# Designing a minibinder for a MaoC-like protein

The target is a MaoC-like domain-containing protein from Mycobacteriales.

Target sequence: MNATPPSPSVYAEDFTPGQIHKLGDHTVSKAELVDFATRWDAQWFHIDEDAANQGHFRGLIASGVHTIAIAQRLLTQTMLNQWAVIAGLGFDKVRFPAPVRPGNVLTGTAQIAEITLDGTRGRVKIEMRLTDQDDHTVLYAELTIVMWQREQATTPSGGFN

The starting minibinder, 76 residues long: GDYEPQFNIASYDEDIEYSLYPFFAYEEKDGDETYKLKILIEEYYGDKTTTYVYSTTYTIDKDGNKTISASLEELN

Computed backbone of the complex, before any changes:
């Protein structure tokens, strides 16, 4: 009995620049915010509520790394799992216009900004945005994904173009 | 050692833009857990570009004792 590996349904050439995709929502609990930052970005304004309340941020704020991770999670669970992904190449044009705080509900969108094809692979630039429940943008970032292009194989019966 | 000034990646300044290249590592050894994050940061502010490496380490030993360190190193 053989397991069939997942087959992607989306390849690099399938996108049109300007396409906008809704990524759904994520609620940031205090526990999640503190737990993430404790492991990955343990600064007092991310993990110590009493200190944060007395500090210049006047309360806990999420790590910027956590905010990016939320955007990545939303993108993965709505889109990337269907894509012929090879690799991510990093985050560019990253901005954090407003803080993320415990209880915020973040809504994600992804817009295809640019596609560069080389015949076998493509680089797909994606503008990601997270907005909170009051329409404040909390993240803007550009993610570049390397993806496969579709193969143009004929069947074994010796097909011709 | 000393990680002052403390670095908040989320600057909230509309004139500041970043390129970020994070590296996450997790290690478990003899019941001790270690979480490491290193980020290569390119900061764009007006016409200036500044490059940093931000590093954090969080260790939980088998008894639950926690240690945290962080550093920010500017590269020219």
């Amino acid at each position: 009995m053989n397991a069939t590996p997942p087959s992607p349904s989306v390849y690099a050439e399938d996108f049109t620049p300007g396409q906008i995709h809704k990524l759904g929502d994520h609620t940031v609990s205090k526990a999640e915010l503190v737990d993430f930052a404790t492991r990955w970005d343990a600064q007092w304004f991310h993990i110590d509520e009493d200190a944060a309340n007395q500090g210049h941020f006047r309360g806990l704020i999420a790590s910027g790394v956590h905010t990016i991770a939320i955007a990545q999670r939303l993108l993965t669970q709505t889109m990337l799992n269907q894509w012929a992904v090879i690799a991510g190449l990093g985050f560019d044009k990253v901005r954090f216009p407003a803080p993320v705080r415990p209880g915020n509900v973040l809504t994600g969108t992804a817009q295809i900004a640019e596609i560069t094809l080389d015949g076998t692979r493509g680089r797909v630039k994606i503008e990601m945005r997270l907005t909170d429940q009051d329409d404040h943008t909390v993240l803007y970032a550009e993610l570049t994904i390397v993806m496969w292009q579709r193969e143009q194989a004929t069947t074994p019966s010796g097909g011709f173009n | 050692g000393d990680y002052e000034p403390q670095f908040n990646i989320a600057s909230y300044d509309e004139d500041i833009e970043y390129s970020l290249y994070p590296f996450f590592a997790y290690e478990e050894k003899d019941g001790d857990e270690t979480y490491k994050l290193k980020i290569l940061i390119e900061e764009y502010y007006g016409d200036k570009t500044t490059t940093y490496v931000y590093s954090t380490t969080y260790t939980i030993d088998k008894d639950g004792n926690k240690t945290i360190s962080a550093s920010l190193e500017e590269l020219n």

The site on the target includes a helical region with Thr38, Arg39, Trp40 and Val65, and a strand running from Leu89 to Asp92 that leads into a loop bearing Arg95 and Phe96. All structures and changes in binding here come from computation, not experiment. Each candidate is made from the baseline, the best design so far, and compared with it.

## 1. A10E and Y58N

The binder's loop residue Ala10 rests on target Phe96, and its Tyr58, in strand 3, lies against target Thr38 and Arg39. How does predicted affinity change with A10E and Y58N?

It holds about steady, so the baseline stays. Glu10 keeps the Phe96 contact and hydrogen-bonds to the backbone of target Gly64, while Asn58 leaves Thr38 and bonds to the Arg39 backbone. Binder Tyr35 and Lys66 gain contacts, but Gln6 and Tyr18 lose some packing, so the effects may cancel.

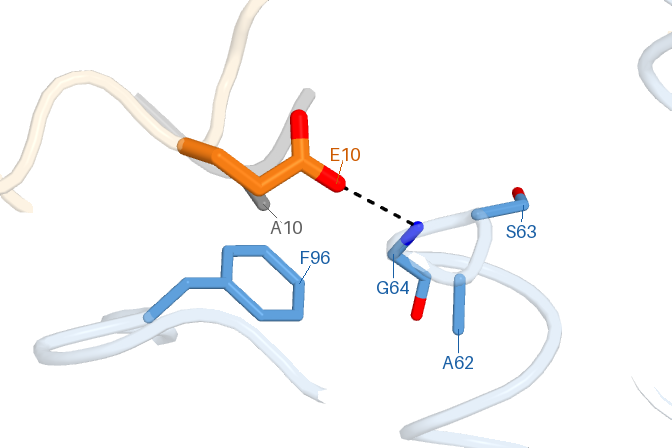
A10E beside target Gly64 and Phe96, with the old side chain gray, the new one orange and target residues blue. These views use one predicted model apiece and draw its polar contacts as dashes; the description keeps to bonds found in a majority of the models.

## 2. Y58E

Is the Y58E variant, with glutamate replacing the ring against target Thr38 and Arg39, predicted to bind more strongly than the baseline?

No, it is predicted to be weaker, and Tyr58 stays. No reliable pose emerges to explain why, but a negative charge near Arg39 is evidently not enough.

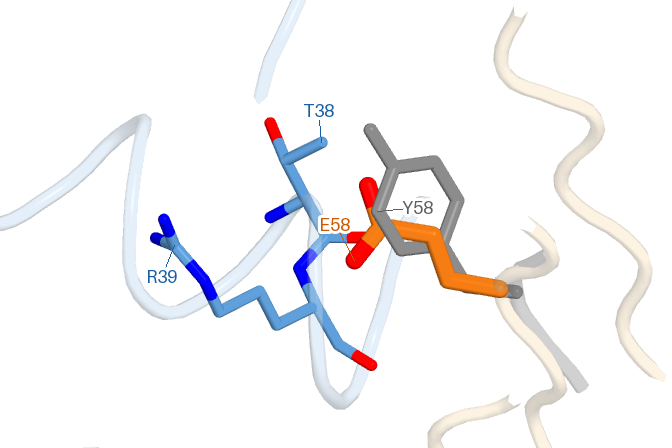
Y58E overlaid on the baseline pose, with target Thr38 and Arg39.

## 3. I16E and Y18R

Binder Ile16, in a loop, grazes target Val94 and Arg95. Tyr18, in binder strand 1, pairs its backbone with target Lys93 and Val94 and packs against Val94 and Phe96. What's the verdict on I16E with Y18R?

Unfavorable, with much weaker predicted binding, and neither is kept. The pose is uncertain. Arginine may suit the nonpolar patch poorly, though either mutation could be responsible.

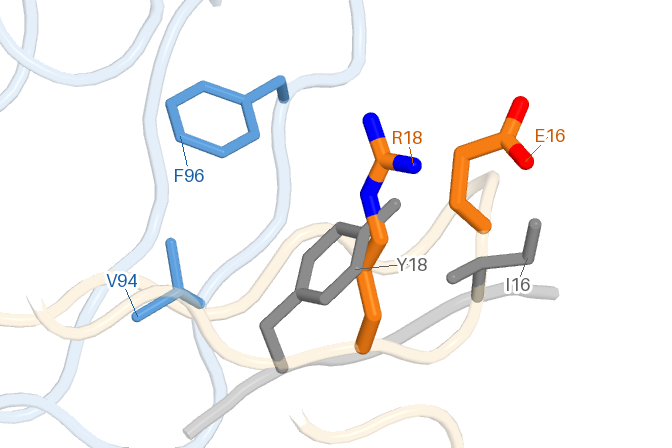
Y18R and I16E overlaid on the baseline pose, with target Val94 and Phe96.

## 4. Y58T

Would Y58T, which puts a small, branched residue where tyrosine meets target Thr38 and Arg39, be expected to mature affinity?

Yes, predicted affinity rises greatly, and this becomes the baseline. Thr58 still touches both residues and adds a hydrogen bond to the Thr38 backbone. Binder Tyr35 now bonds to Arg39, and binder Lys66 reaches Thr38. Those neighboring gains also appear in the Asn58 candidate, so threonine's advantage may lie in its own fit against Thr38, helped by carrying both a hydroxyl and a methyl group.

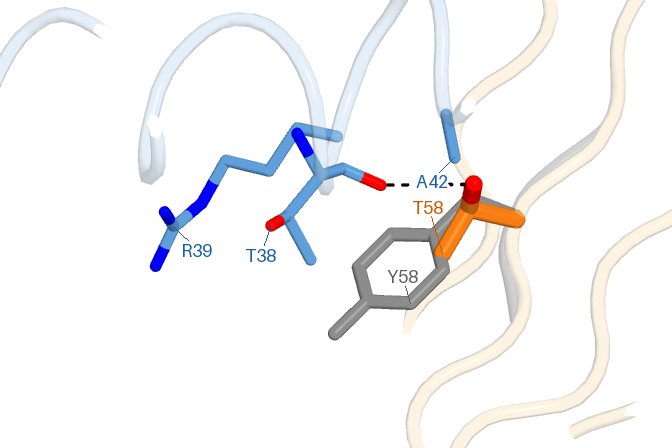
Y58T beside target Thr38, Arg39 and Ala42.

## 5. F7R

The binder's loop residue Phe7 hydrogen-bonds through its backbone to target Gln43. What does F7R do to predicted affinity?

It falls sharply, and the mutation is dropped. Arg7 finds no lasting contact, binder Gln6 loses its hold on target Trp44, and binder Ala10 leaves target Phe96. The spread of these losses suggests that phenylalanine helps shape the loop.

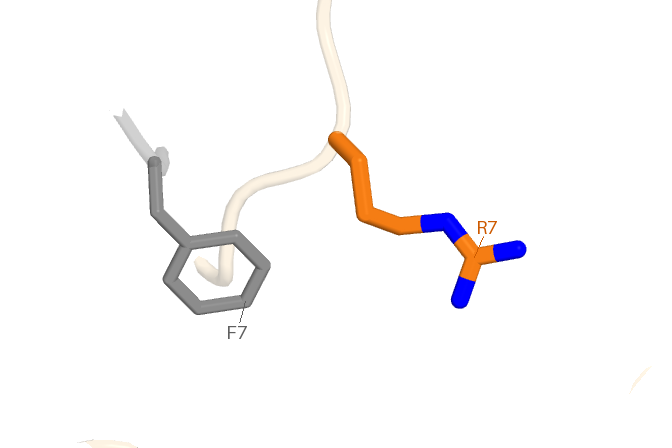
F7R with the baseline binder overlaid on the new pose, and no target residue near enough to draw.

## 6. F7M

Is the F7M variant, with a flexible nonpolar side chain at that same position beside target Gln43, a stronger predicted binder than the baseline?

No, it is computed to be weaker, so Phe7 remains. Met7 keeps the backbone bond and leans on Gln43, but binder Gln6 stops packing against target Trp44. Methionine may support the loop better than arginine, yet less well than an aromatic ring.

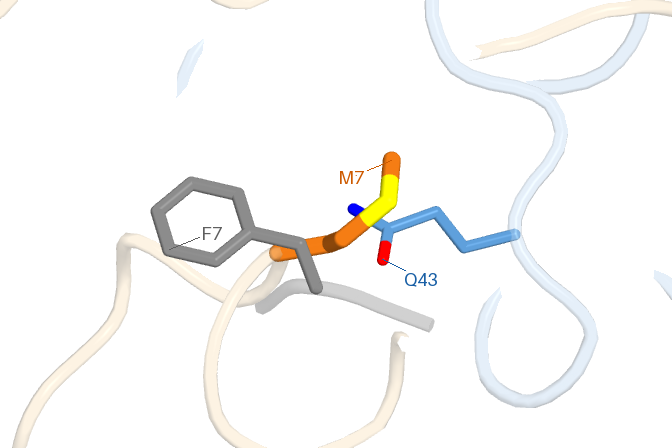
F7M beside target Gln43.

## 7. A25K and I39R

Binder Ala25, in strand 1, only brushes target Trp40, and binder Ile39, in strand 2, just reaches target Val65. What's the verdict on A25K with I39R?

Strongly unfavorable for predicted binding, and both are discarded. The candidate has no dependable pose. Long, charged side chains probably fit badly beside this hydrophobic patch, but their separate effects are unknown.

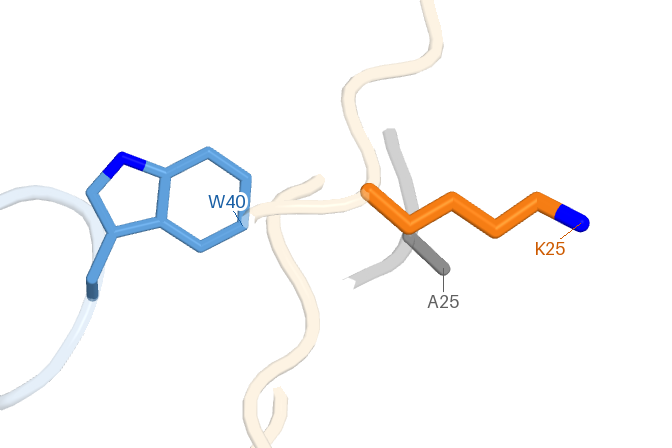
A25K overlaid on the baseline pose, with target Trp40.

## 8. I16L and I39K

Binder Ile16 lies at the fringe of target Val94 and Arg95, as binder Ile39 does at target Val65. Would I16L with I39K be expected to mature affinity?

No, the pair severely erodes predicted affinity, and the baseline stands. Contacts cannot be assigned with confidence. Leucine is the milder substitution, and both candidates with a positive charge at position 39 fare badly, which casts suspicion on lysine without isolating it.

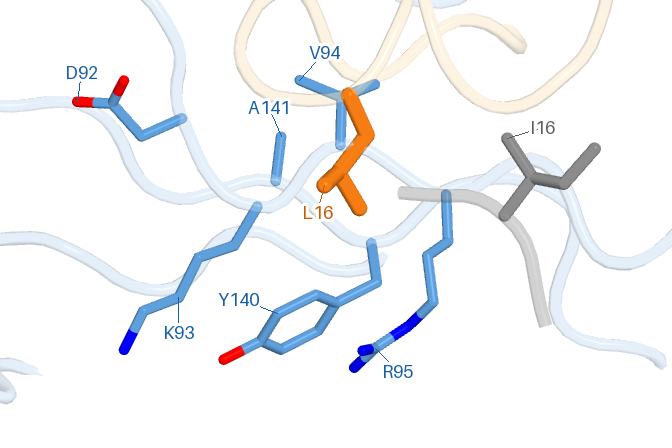
I16L overlaid on the baseline pose, with target residues including Lys93, Val94 and Arg95.

## 9. P22I and Y35V

Binder Pro22, in strand 1, sits against target Phe91. Binder Tyr35, in strand 2, hydrogen-bonds to target Arg39 and lies against it and Trp40. How does predicted affinity respond to P22I and Y35V?

It drops steeply, and neither is carried forward. The binding arrangement is unclear. Valine lacks tyrosine's reach and hydroxyl, and replacing proline may alter the strand's shape, so either could contribute.

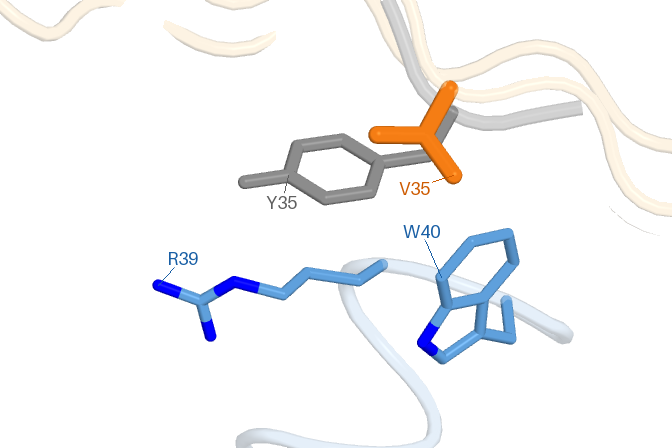
Y35V overlaid on the baseline pose, with target Arg39 and Trp40.

## 10. L37M and E42Y

In binder strand 2, Leu37 touches target Trp40 and Val65, while Glu42 has no consistent target contact. Is the variant with L37M and E42Y predicted to bind more strongly than the baseline?

Yes, it is predicted to be stronger, and both mutations are kept. Met37 retains leucine's partners and also reaches target Asp41, although binder Phe7 loses its backbone bond to target Gln43. Methionine's flexibility may improve the fit. Tyr42 stays off the interface, but could help indirectly.

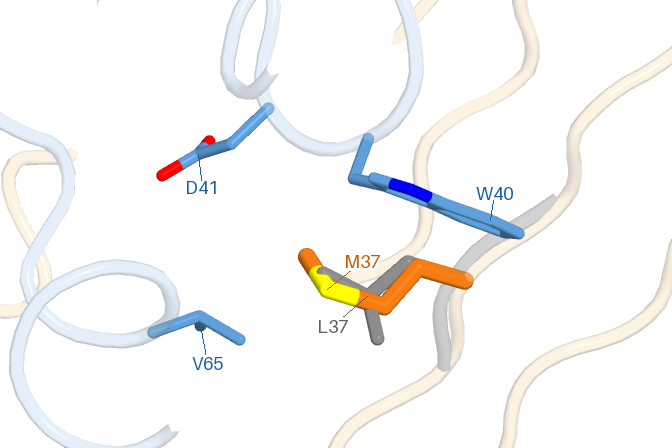
L37M beside target Trp40, Asp41 and Val65.

## 11. F7Y and E14N

Among the binder's loop residues, Phe7 now only skims target Gln43 and Phe45, and Glu14 bonds through its backbone to target Arg95. What's the verdict on F7Y with E14N?

Neutral. Predicted binding is essentially unchanged, so the baseline stays. Tyr7 makes the same faint contacts, consistent with an aromatic ring preserving the loop. Asn14 exchanges the Arg95 bond for contact with target Pro97, perhaps an even trade.

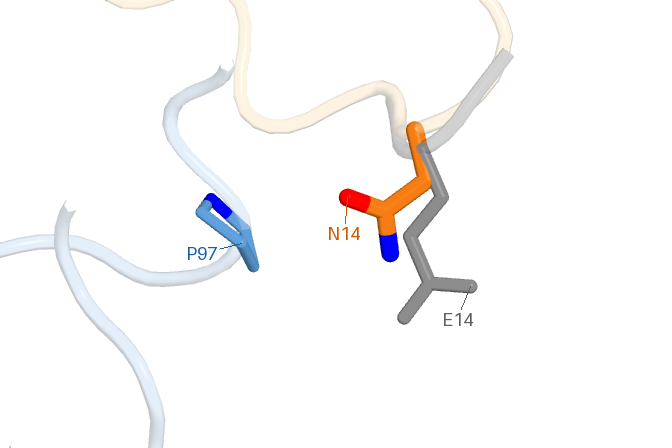
E14N beside target Pro97.

## 12. Q6R

The binder's loop residue Gln6 lies against target Trp44. Would Q6R count as affinity-maturing in the predictions?

No, it erodes predicted affinity and is set aside. Arg6 makes no stable target contact, and a new contact between binder Pro5 and target Gln43 apparently does not compensate.

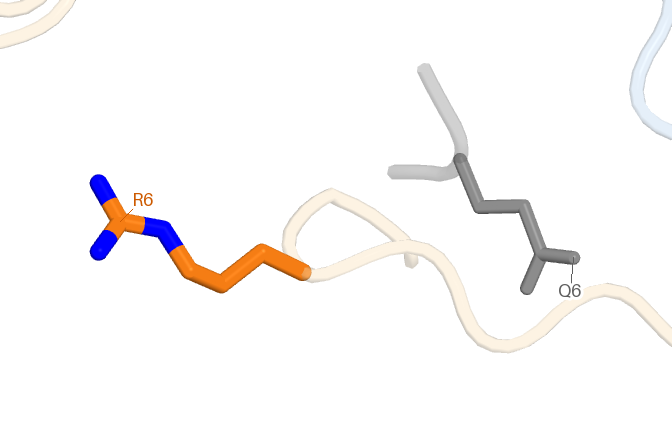
Q6R with the baseline binder overlaid on the new pose, and no target residue close enough to show.

## 13. Y12F and E17D

The binder's loop residue Tyr12 nestles among target Phe57, Ile61, Phe96, Ala98 and Pro99. Binder Glu17, in strand 1, touches target Lys93 and forms a salt bridge with Arg95. What happens to predicted affinity with Y12F and E17D?

It falls a long way, and both are dropped. Phe12 loses Ile61 and Phe96, while Asp17 keeps the salt bridge but loses Lys93. Binder Tyr18 and Ser19 also shed packing. Both replacements have less reach, which may loosen this region.

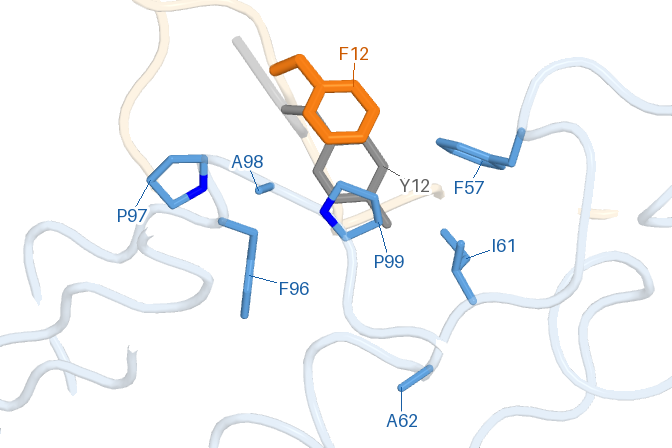
Y12F among target residues including Phe57, Ile61, Phe96, Ala98 and Pro99.

## 14. Y18M

Binder Tyr18 pairs backbones with target Lys93 and Val94 and rests against Val94 and Phe96. Is the Y18M variant a stronger predicted binder than the baseline?

Yes, its computed binding is stronger, and it becomes the baseline. Met18 preserves the backbone pairing and the Phe96 contact, while losing the packing against Val94. The contacts alone do not explain the gain, though a flexible nonpolar chain may settle more easily beside Phe96.

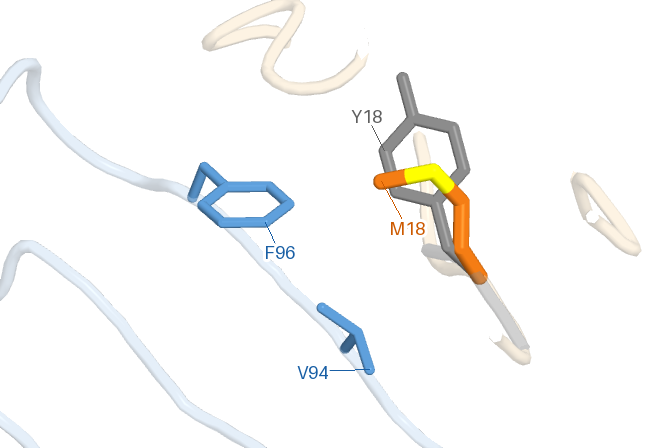
Y18M beside target Val94 and Phe96.

## 15. E17D

Binder Glu17 lies along target Lys93 and Arg95, pairing its charge with the latter. What's the verdict on E17D alone?

Unfavorable, with far weaker predicted binding, so Glu17 stays. No trustworthy pose is available. Aspartate keeps the charge but is one carbon shorter, suggesting that reach matters. This mutation could also account for the loss in candidate 13, leaving the effect of Y12F unresolved.

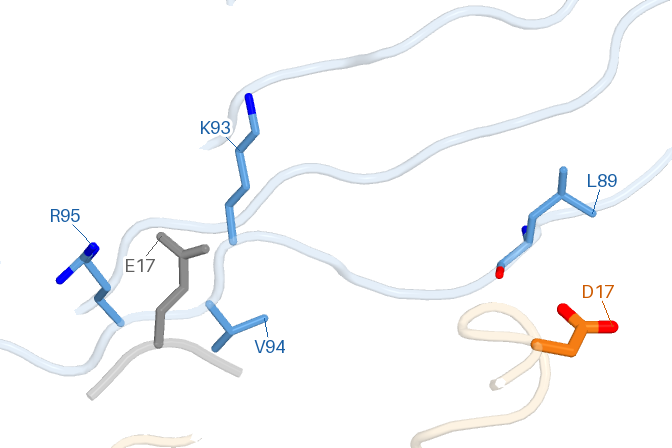
E17D overlaid on the baseline pose, with target Leu89, Lys93, Val94 and Arg95.

## 16. F24W and I68V

Binder Phe24, in strand 1, meets target Trp40 and Val65, and binder Ile68, in strand 4, touches target Ala42. Would F24W with I68V be expected to mature affinity?

No, predicted affinity declines, and the baseline is retained. Both new residues keep the same partners, so the contacts offer no clear cause. Tryptophan may crowd its patch, or valine may cover Ala42 less fully.

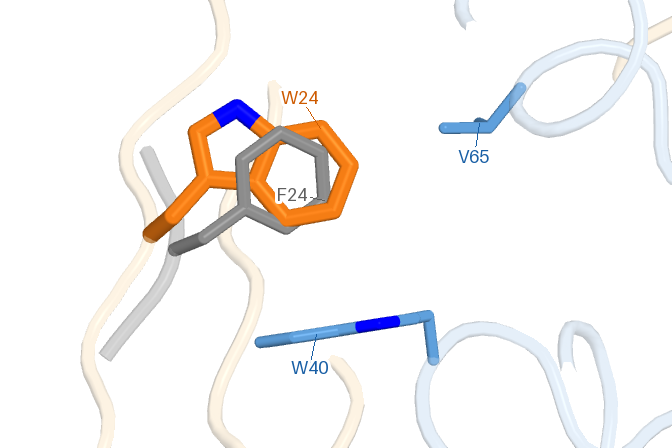
F24W beside target Trp40 and Val65.

## What does this target want from a binder?

The best design is candidate 14, which carries Y18M, L37M, E42Y and Y58T and is predicted to bind far better than the start.

Its sequence: GDYEPQFNIASYDEDIEMSLYPFFAYEEKDGDETYKMKILIYEYYGDKTTTYVYSTTTTIDKDGNKTISASLEELN

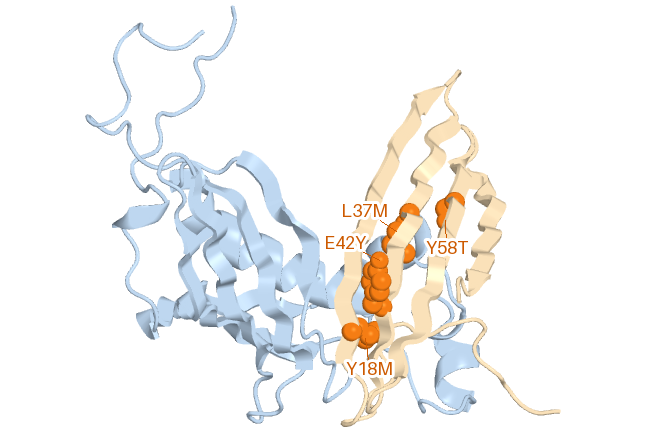
The final complex, with the target pale blue, the binder pale orange and side chains that differ from the start as orange spheres.

The predictions favor a binder whose strand 1 pairs with the target backbone through positions 18 and 20. Methionine suits position 18 beside target Phe96, and position 17 does best with glutamate's length at target Lys93 and Arg95. Nearby, binder Tyr12 covers the nonpolar loop surface.

At the helical region, they favor nonpolar binder residues, Phe24 and Met37, against target Trp40 and Val65, although Met37 is tested only together with Tyr42. Binder Tyr35 bonds to target Arg39, and compact Thr58, bonded to the backbone of target Thr38, brings the largest predicted gain. An aromatic residue at binder position 7 appears to support its loop.

The predictions disfavor arginine at binder positions 6 and 7, methionine at 7, aspartate at 17 and glutamate at 58. Evidence from paired mutations also argues, less specifically, against adding charges at 16, 18, 25 or 39, and against combining P22I with Y35V or F24W with I68V.